Engineer: How does the starting design, a 76-residue minibinder, sit on its target, the ZTL protein?
Target sequence: MGNILVLAGVNGAGKSSLLGTLLQEDGASWYNPDAFTRQLVEQGWTLEEANAQAWQEGVRRLRQAMADGSDFAFETTLGATTIPRLLREASVQHTVAVWFCGLATVDLHVQRVAARVAAGGHAIPEHKIRARYDTSRANLIALLPHLAVLHVYDNSAPADAAGQAAPMLVLELDRSGLHYPQTPAELAQVPDWAKPIVMAALETRRVS
Starting binder: QKRREDEEKFRSIMKKVKEKIKEKFKLTEEDEKEIDALSEMVIALVGNGFDLEKILKLYLLRIGDILEKIEKREKR

Predicted complex (target, then binder):
């Protein structure tokens, strides 16, 4: 049975930092649609054409892994409809694992993207970031019963003086059960943006 | 404050539910611990600003699971 590994979060969440810090070891080649877009823009494609091609390539690879039972690892905002639907379908024959990274407010996402653009990154329309903030969380909640693994992190804290990110664990769920949060003290630490996700996890049946 | 009032309301509801369960079934020490642990979780959710309608649904679902277990045991 193949594994589908998903690193999810709206632009500016710090997905690359989470991959390097917490998921350090995989030999898997993670498909990064933003990196694919950047390569095409450098080759002379318009940003619009490059984004469309990166999205289509990600869908093609995911469908290929679904069809042949192979592994696939990729990054996504989880903010649209196609990828969430495909992941639900994939869960029938694959182990689907999600690491989701979010920030306290949509404004913080916008601010961090703006800082990256000022440092030489490609622009991302603010309206897309704002739309994805709501839809990514709704999509994650809808996917939750189909996931073998779900870890959620809040990456709102600024990097330390050495540039090191300090993501805060929000939710740890797998087939053996809900491992975090469990206690009243842990529930008190759940940030407002993630409360609907944690509530949905509590509603999900435990694996016996 | 408003959360304190909501906590009192949930405590009253859960107390009445537990009393009704005890009237109908003989509860083991383990059953009572399970019900009380659920109640503690519910109060923590209410006190930390989780959605009240969803908290109530969760409570009723989990109480239903506990009752199903008790009913199966008593049918033996």
């Amino acid at each position: 049975m193949g594994n589908i590994l998903v690193l999810a979060g709206v632009n500016g969440a710090g997905k690359s930092s989470l991959l390097g810090t917490l998921l350090q070891e995989d030999g898997a080649s993670w498909y990064n649609p933003d990196a694919f877009t950047r390569q095409l823009v450098e080759q002379g494609w318009t940003l619009e054409e490059a984004n469309a091609q990166a999205w289509q390539e990600g869908v093609r690879r995911l469908r290929q892994a679904m069809a042949d039972g192979s592994d696939f690892a990729f990054e996504t905002t989880l903010g649209a409809t196609t990828i969430p639907r495909l992941l639900r379908e994939a869960s029938v024959q694959h182990t689907v694992a999600v690491w989701f990274c979010g920030l306290a407010t949509v404004d913080l996402h916008v601010q961090r993207v703006a800082a990256r653009v000022a440092a030489g990154g490609h622009a991302i329309p603010e309206h897309k970031i704002r739309a994805r903030y709501d839809t990514s969380r709704a999509n994650l909640i809808a996917l939750l019963p189909h996931l073998a693994v779900l870890h959620v992190y809040d990456n709102s804290a600024p990097a330390d003086a050495a540039g090191q990110a300090a993501p805060m664990l929000v939710l740890e769920l797998d087939r053996s059960g809900l491992h975090y949060p469990q206690t009243p003290a842990e529930l008190a630490q759940v940030p407002d943006w993630a409360k609907p996700i944690v509530m949905a996890a509590l509603e999900t049946r435990r694996v016996s | 404050q408003k959360r304190r009032e909501d906590e009192e309301k949930f405590r009253s509801i859960m107390k009445k539910v537990k009393e009704k369960i005890k009237e109908k079934f003989k509860l083991t020490e383990e059953d009572e611990k399970e019900i009380d642990a659920l109640s503690e979780m519910v109060i923590a959710l209410v006190g930390n600003g989780f959605d009240l309608e969803k908290i109530l649904k969760l409570y009723l679902l989990r109480i239903g699971d506990i009752l199903e277990k008790i009913e199966k045991r008593e049918k033996r």

Analyst: It rests its second and third helices against the target's C-terminal region. In helix 2, binder Glu40 and Ala44 meet target Pro184, Leu45 meets Leu187 and Leu202, and Asn48 touches Ala188 and makes a backbone hydrogen bond with Lys195. From the connecting loop, binder Phe50 lies against Val190, Lys195, Val198 and Met199. In helix 3, binder Lys54, Ile55 and Leu58 gather around Met199, and Arg62 hydrogen-bonds to the backbone of Leu202. All structures and effects here are computed, not measured.

Engineer: Is the binder variant p.Phe50Asp/p.Ile55Met/p.Leu58Phe likely to gain or lose affinity?

Analyst: It is predicted to lose a great deal, and no reliable pose emerges. All three original residues touch target Met199. Putting charged aspartate against that greasy surface is a plausible cause, though the substitutions aren't separated.

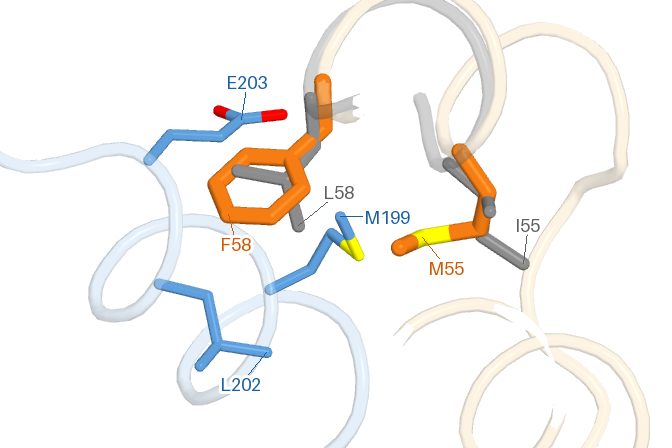
Binder p.Leu58Phe and p.Ile55Met overlaid on the earlier pose near target Met199, Leu202 and Glu203, with old side chains gray, new ones orange and target residues blue. Each close-up shows one of several predicted models, with close polar atoms joined by dashes; the text goes by what most predictions agree on, which may be fewer bonds.

Engineer: Which direction does binding move with p.Ala44Arg/p.Arg62Glu?

Analyst: Sharply downward in the prediction, with no dependable placement. Arginine may crowd target Pro184 where alanine fits, and glutamate cannot donate arginine's hydrogen bond to the Leu202 backbone.

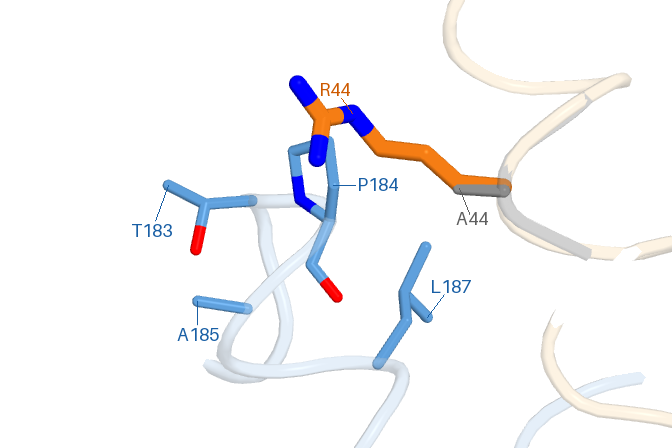
Binder p.Ala44Arg overlaid on the earlier pose near target Pro184 and Leu187.

Engineer: Does p.Asn48Trp/p.Phe50Gln weaken binding?

Analyst: Yes, it is predicted to. Tryptophan gives up asparagine's bond with target Lys195, bonds to the Leu187 backbone instead, and covers Val190 and Val198, formerly Phe50's partners. Glutamine only grazes Lys195. The new ring apparently replaces the old one incompletely.

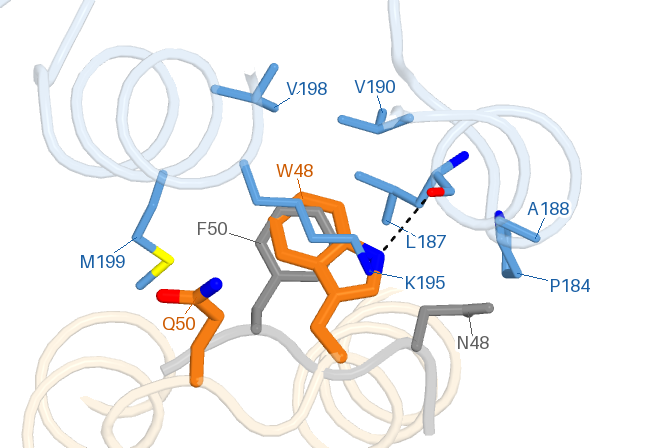
Binder p.Asn48Trp and p.Phe50Gln near target Leu187, Val190, Lys195 and Val198.

Engineer: Would p.Asn48Phe/p.Lys54Ile/p.Arg62Lys make a stronger or weaker binder?

Analyst: Much weaker, as modelled, and its position is uncertain. The original residues touch target Lys195, Met199 and Leu202 respectively. Lysine keeps arginine's charge but not its hydrogen-bonding geometry; without a trustworthy pose, I can't assign blame.

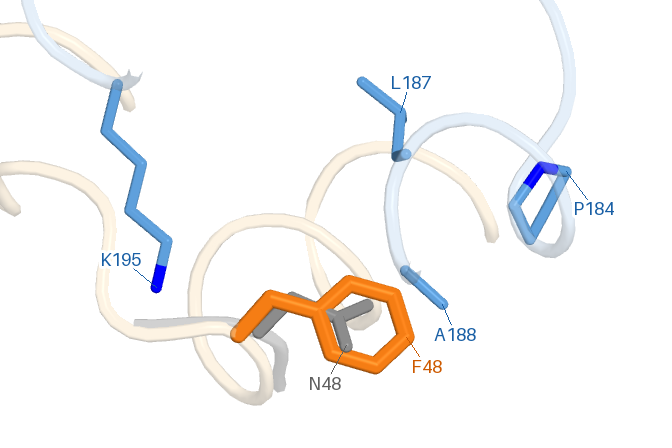
Binder p.Asn48Phe near target Leu187, Ala188 and Lys195.

Engineer: Should p.Asn48Leu/p.Phe50Val/p.Leu58Thr be avoided?

Analyst: Yes, predicted binding drops steeply, and no convincing complex forms. Valine and threonine are smaller than the residues they replace, which may leave the hydrophobic surface around target Val198, Met199 and Leu202 poorly covered.

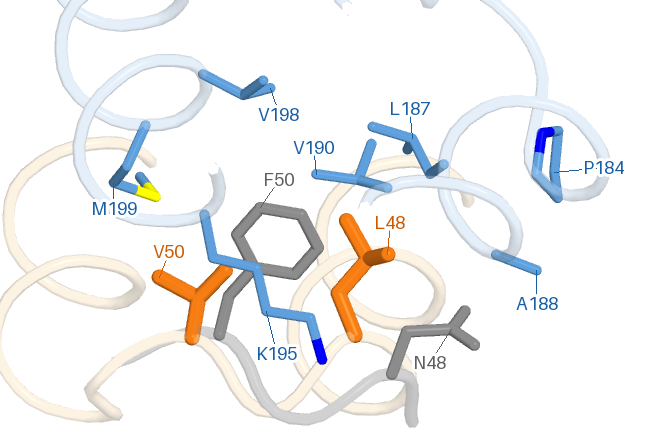
Binder p.Asn48Leu and p.Phe50Val overlaid on the earlier pose near target Ala188, Val190 and Val198.

Engineer: Is p.Ile55Thr/p.Leu61Met a stronger or weaker binder than the incumbent, our best design so far?

Analyst: Stronger, by prediction, so it becomes the incumbent. Leu61 only brushes target Glu203, whereas the longer, flexible methionine lies against Glu203 and Arg205. Binder Asp65 also gains a salt bridge with Arg205. Threonine largely withdraws from Met199, as does Leu58, while Leu45 reaches it. The added contact around Arg205 may explain the gain, but neither substitution is isolated.

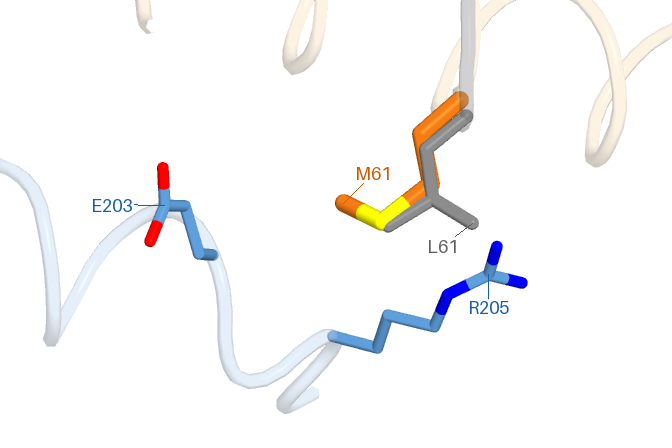
Binder p.Leu61Met beside target Glu203 and Arg205.

Engineer: Is p.Phe50Thr/p.Arg62Tyr likely to gain or lose affinity?

Analyst: A large loss is expected, with no settled pose. Small, polar threonine probably cannot fill phenylalanine's place against target Val190 and Val198, and the arginine that bonds to Leu202 goes too.

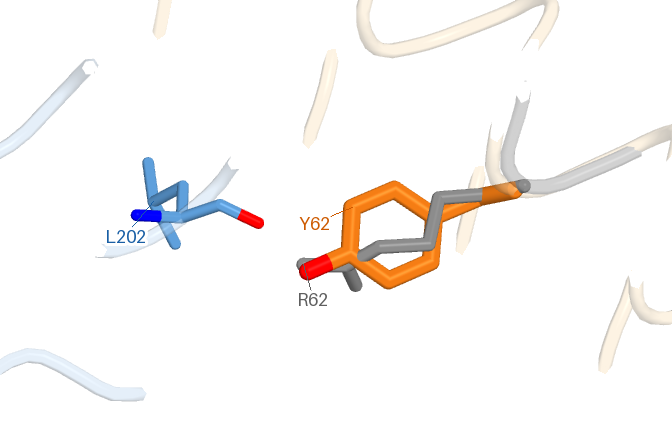
Binder p.Arg62Tyr overlaid on the earlier pose beside target Leu202.

Engineer: Which way does binding move with p.Leu52Pro/p.Lys54Arg?

Analyst: Nowhere; the prediction stays about flat, and the incumbent stands. Arginine keeps lysine's contact with target Met199 and adds a salt bridge to Glu203, while binder Leu45 loses Met199. Position 52 makes no lasting target contact either way. An extra salt bridge need not pay, perhaps because water competes for exposed charges.

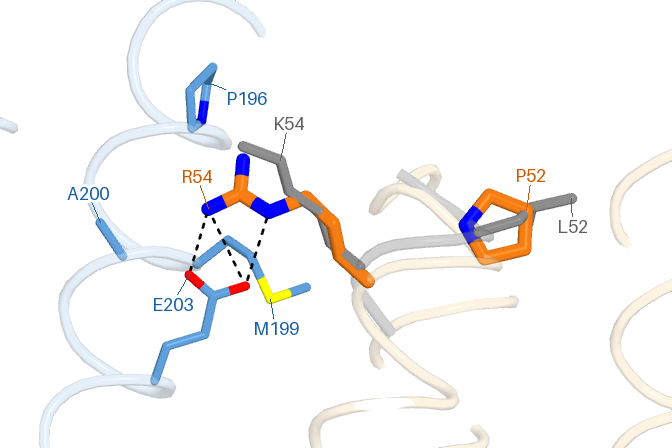
Binder p.Lys54Arg and p.Leu52Pro, with target Met199 and Glu203.

Engineer: Does p.Glu40Phe/p.Gly49Trp weaken binding?

Analyst: Yes, severely in the prediction, leaving no credible pose. In the incumbent, Glu40 just skims target Pro184, and Gly49 skims Lys195. Large rings may not fit there, or the loop may need glycine's backbone freedom.

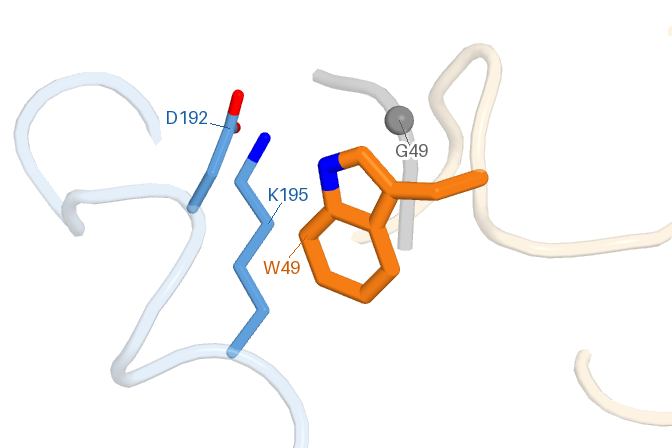
Binder p.Gly49Trp overlaid on the earlier pose near target Asp192 and Lys195.

Engineer: Would you call p.Asn48Phe/p.Lys54Asn/p.Met61Glu stronger or weaker?

Analyst: Weaker, as computed. Phenylalanine retains the backbone bond with target Lys195 and adds Pro184 and Leu187, though binder Ala44 loses Leu187. Asn54 still touches Met199. Glu61 gives up methionine's packing on Glu203 and hardly reaches Arg205. That loss, perhaps with repulsion from Glu203, could outweigh the ring's new contacts.

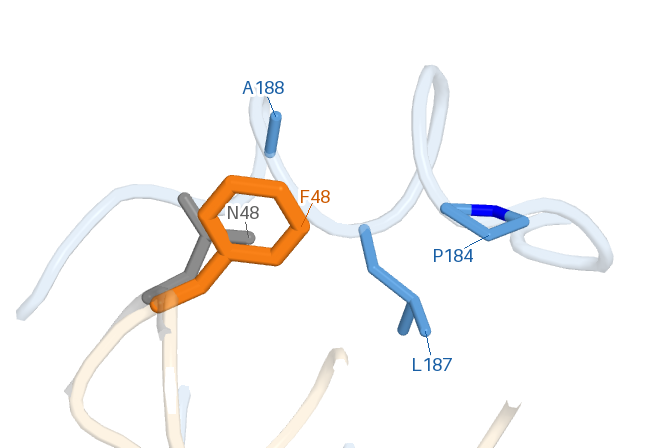
Binder p.Asn48Phe beside target Pro184, Leu187 and Ala188.

Engineer: Should p.Asn48Ser/p.Leu58Tyr be avoided?

Analyst: Not necessarily; it is predicted to be neutral, so the incumbent stays. Serine keeps the backbone bond with target Lys195 but loses Ala188. Tyrosine holds Leu202 and trades Glu203 for Met199. Binder Met41 gains Gln182, Thr183 and Pro184, while Leu45 loses Met199. The changes may simply cancel.

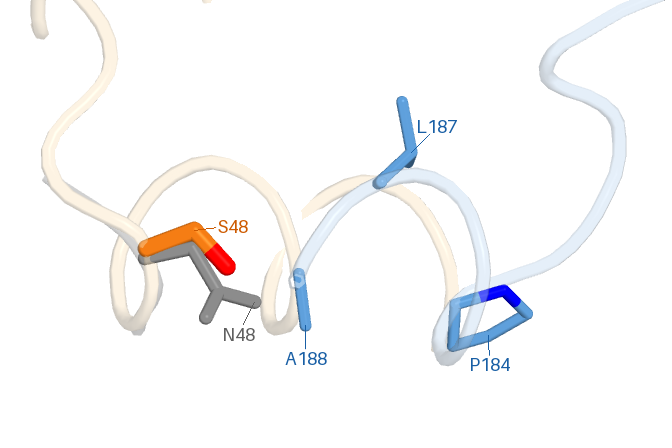
Binder p.Asn48Ser beside target Pro184, Leu187 and Ala188.

Engineer: Is p.Met41Gln/p.Phe50Ile/p.Leu58Gln stronger or weaker than the incumbent?

Analyst: Far weaker, by prediction, with no secure docking. The glutamines put polar groups near target Leu187 and Leu202. Isoleucine stays hydrophobic but lacks phenylalanine's broad face, so greasiness alone may not suffice at position 50.

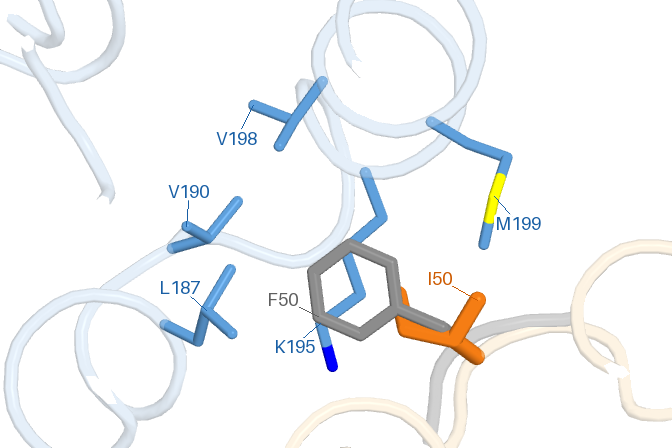
Binder p.Phe50Ile overlaid on the earlier pose near target Val190, Val198 and Met199.

Engineer: Is p.Thr55Gln/p.Leu58Lys/p.Arg62Tyr likely to gain or lose affinity?

Analyst: It is expected to lose heavily, and its placement is unresolved. Thr55 has little target contact to lose, but lysine brings a charge where Leu58 packs against target Leu202, which may be costly. Replacing Arg62 could also contribute.

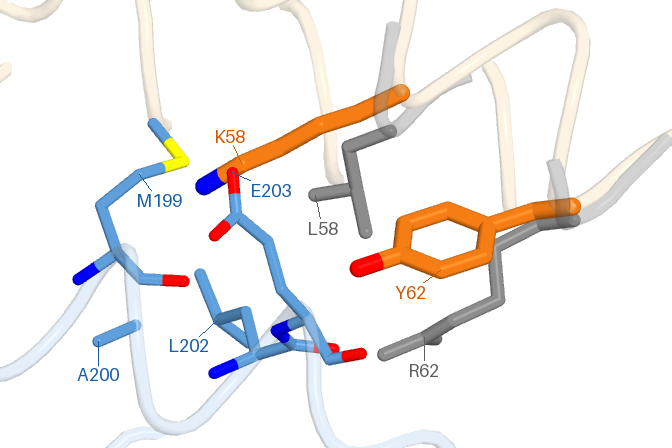
Binder p.Arg62Tyr and p.Leu58Lys overlaid on the earlier pose near target Leu202 and Glu203.

Engineer: Which direction does binding move with p.Ser39Asn/p.Met41Tyr/p.Leu58Tyr?

Analyst: Upward in the prediction, making this the incumbent. Met41 only grazes target Leu187 and Leu202; tyrosine packs against both, reaches Gln182 and Thr183, and hydrogen-bonds to the Pro181 backbone. Tyr58 covers Met199 and Leu202, while position 39 stays off the target. Binder Arg62 loses its hydrogen bond, so that bond seems dispensable here. Since Tyr58 also appears in a neutral variant, Tyr41 is the likeliest contributor, though it isn't tested alone.

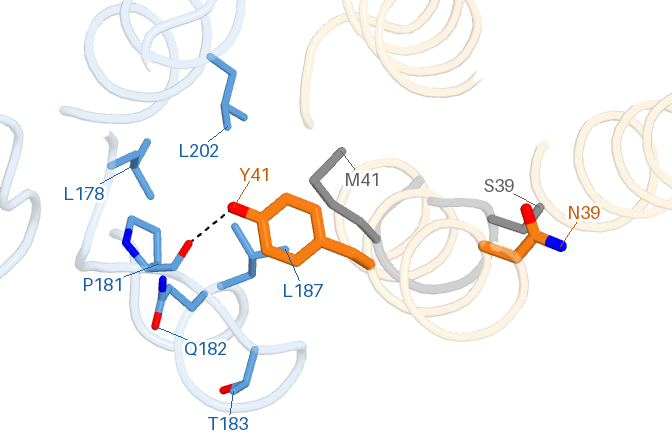
Binder p.Met41Tyr and p.Ser39Asn, with target Pro181, Gln182, Thr183 and Leu187.

Engineer: Does p.Glu5Lys/p.Glu7Val/p.Ile13Leu weaken binding?

Analyst: No, predicted binding looks unaffected, and the incumbent remains. These helix 1 positions have no persistent target contact before or after, which probably explains why even a charge reversal passes unnoticed.

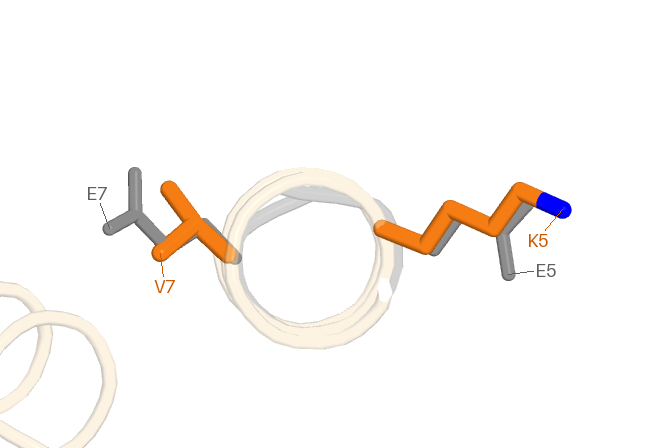
Binder p.Glu5Lys and p.Glu7Val, with no target residue close enough to draw.

Engineer: Would p.Ala44Trp/p.Lys54Asn/p.Thr55Ile give a stronger or weaker binder?

Analyst: Much weaker, as modelled. Tryptophan keeps alanine's contacts with target Pro184 and Leu187 and adds Thr183, which binder Tyr41 loses. Asn54 keeps Met199 but drops Glu203, and Ile55 regains Met199. The contacts don't explain so large a fall, though crowding at position 44 is possible.

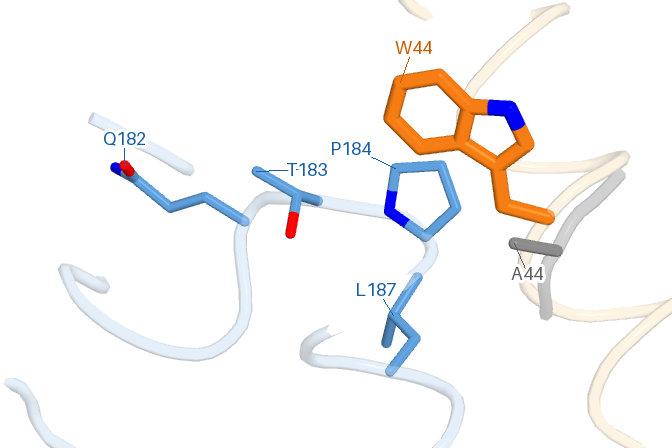
Binder p.Ala44Trp beside target Thr183, Pro184 and Leu187.

Engineer: Which design comes out best overall?

Analyst: The one carrying p.Ser39Asn/p.Met41Tyr/p.Ile55Thr/p.Leu58Tyr/p.Leu61Met. It is predicted to bind far better than the start, with a confidently modelled interface.
Final binder: QKRREDEEKFRSIMKKVKEKIKEKFKLTEEDEKEIDALNEYVIALVGNGFDLEKTLKYYLMRIGDILEKIEKREKR

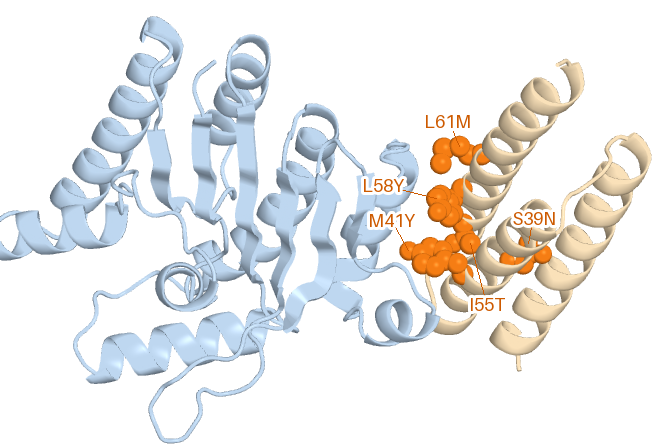
The whole final complex, with the target pale blue, the binder pale orange and side chains that differ from the start as orange spheres.

Engineer: What does this target want from a binder?

Analyst: The predictions favor broad hydrophobic coverage of target Leu187, Val190, Val198, Met199 and Leu202. Binder Phe50 appears central, since every variant replacing it fares worse, and Leu45 and a leucine or tyrosine at 58 extend that coverage. Around the edges, they favor Tyr41 reaching the Pro181 backbone, a small Ala44 against Pro184, a compact polar residue at 48 beside Lys195, a long positive side chain at 54 near Met199 and Glu203, and Met61 against Arg205.

They disfavor variants with smaller or polar residues at 50, polar or charged replacements at 58 other than tyrosine, glutamate at 61, or bulk at 44, 48 and 49. Variants replacing Arg62 also fare badly, although the best design does without its hydrogen bond. Because the substitutions come in groups, each of these preferences is an inference.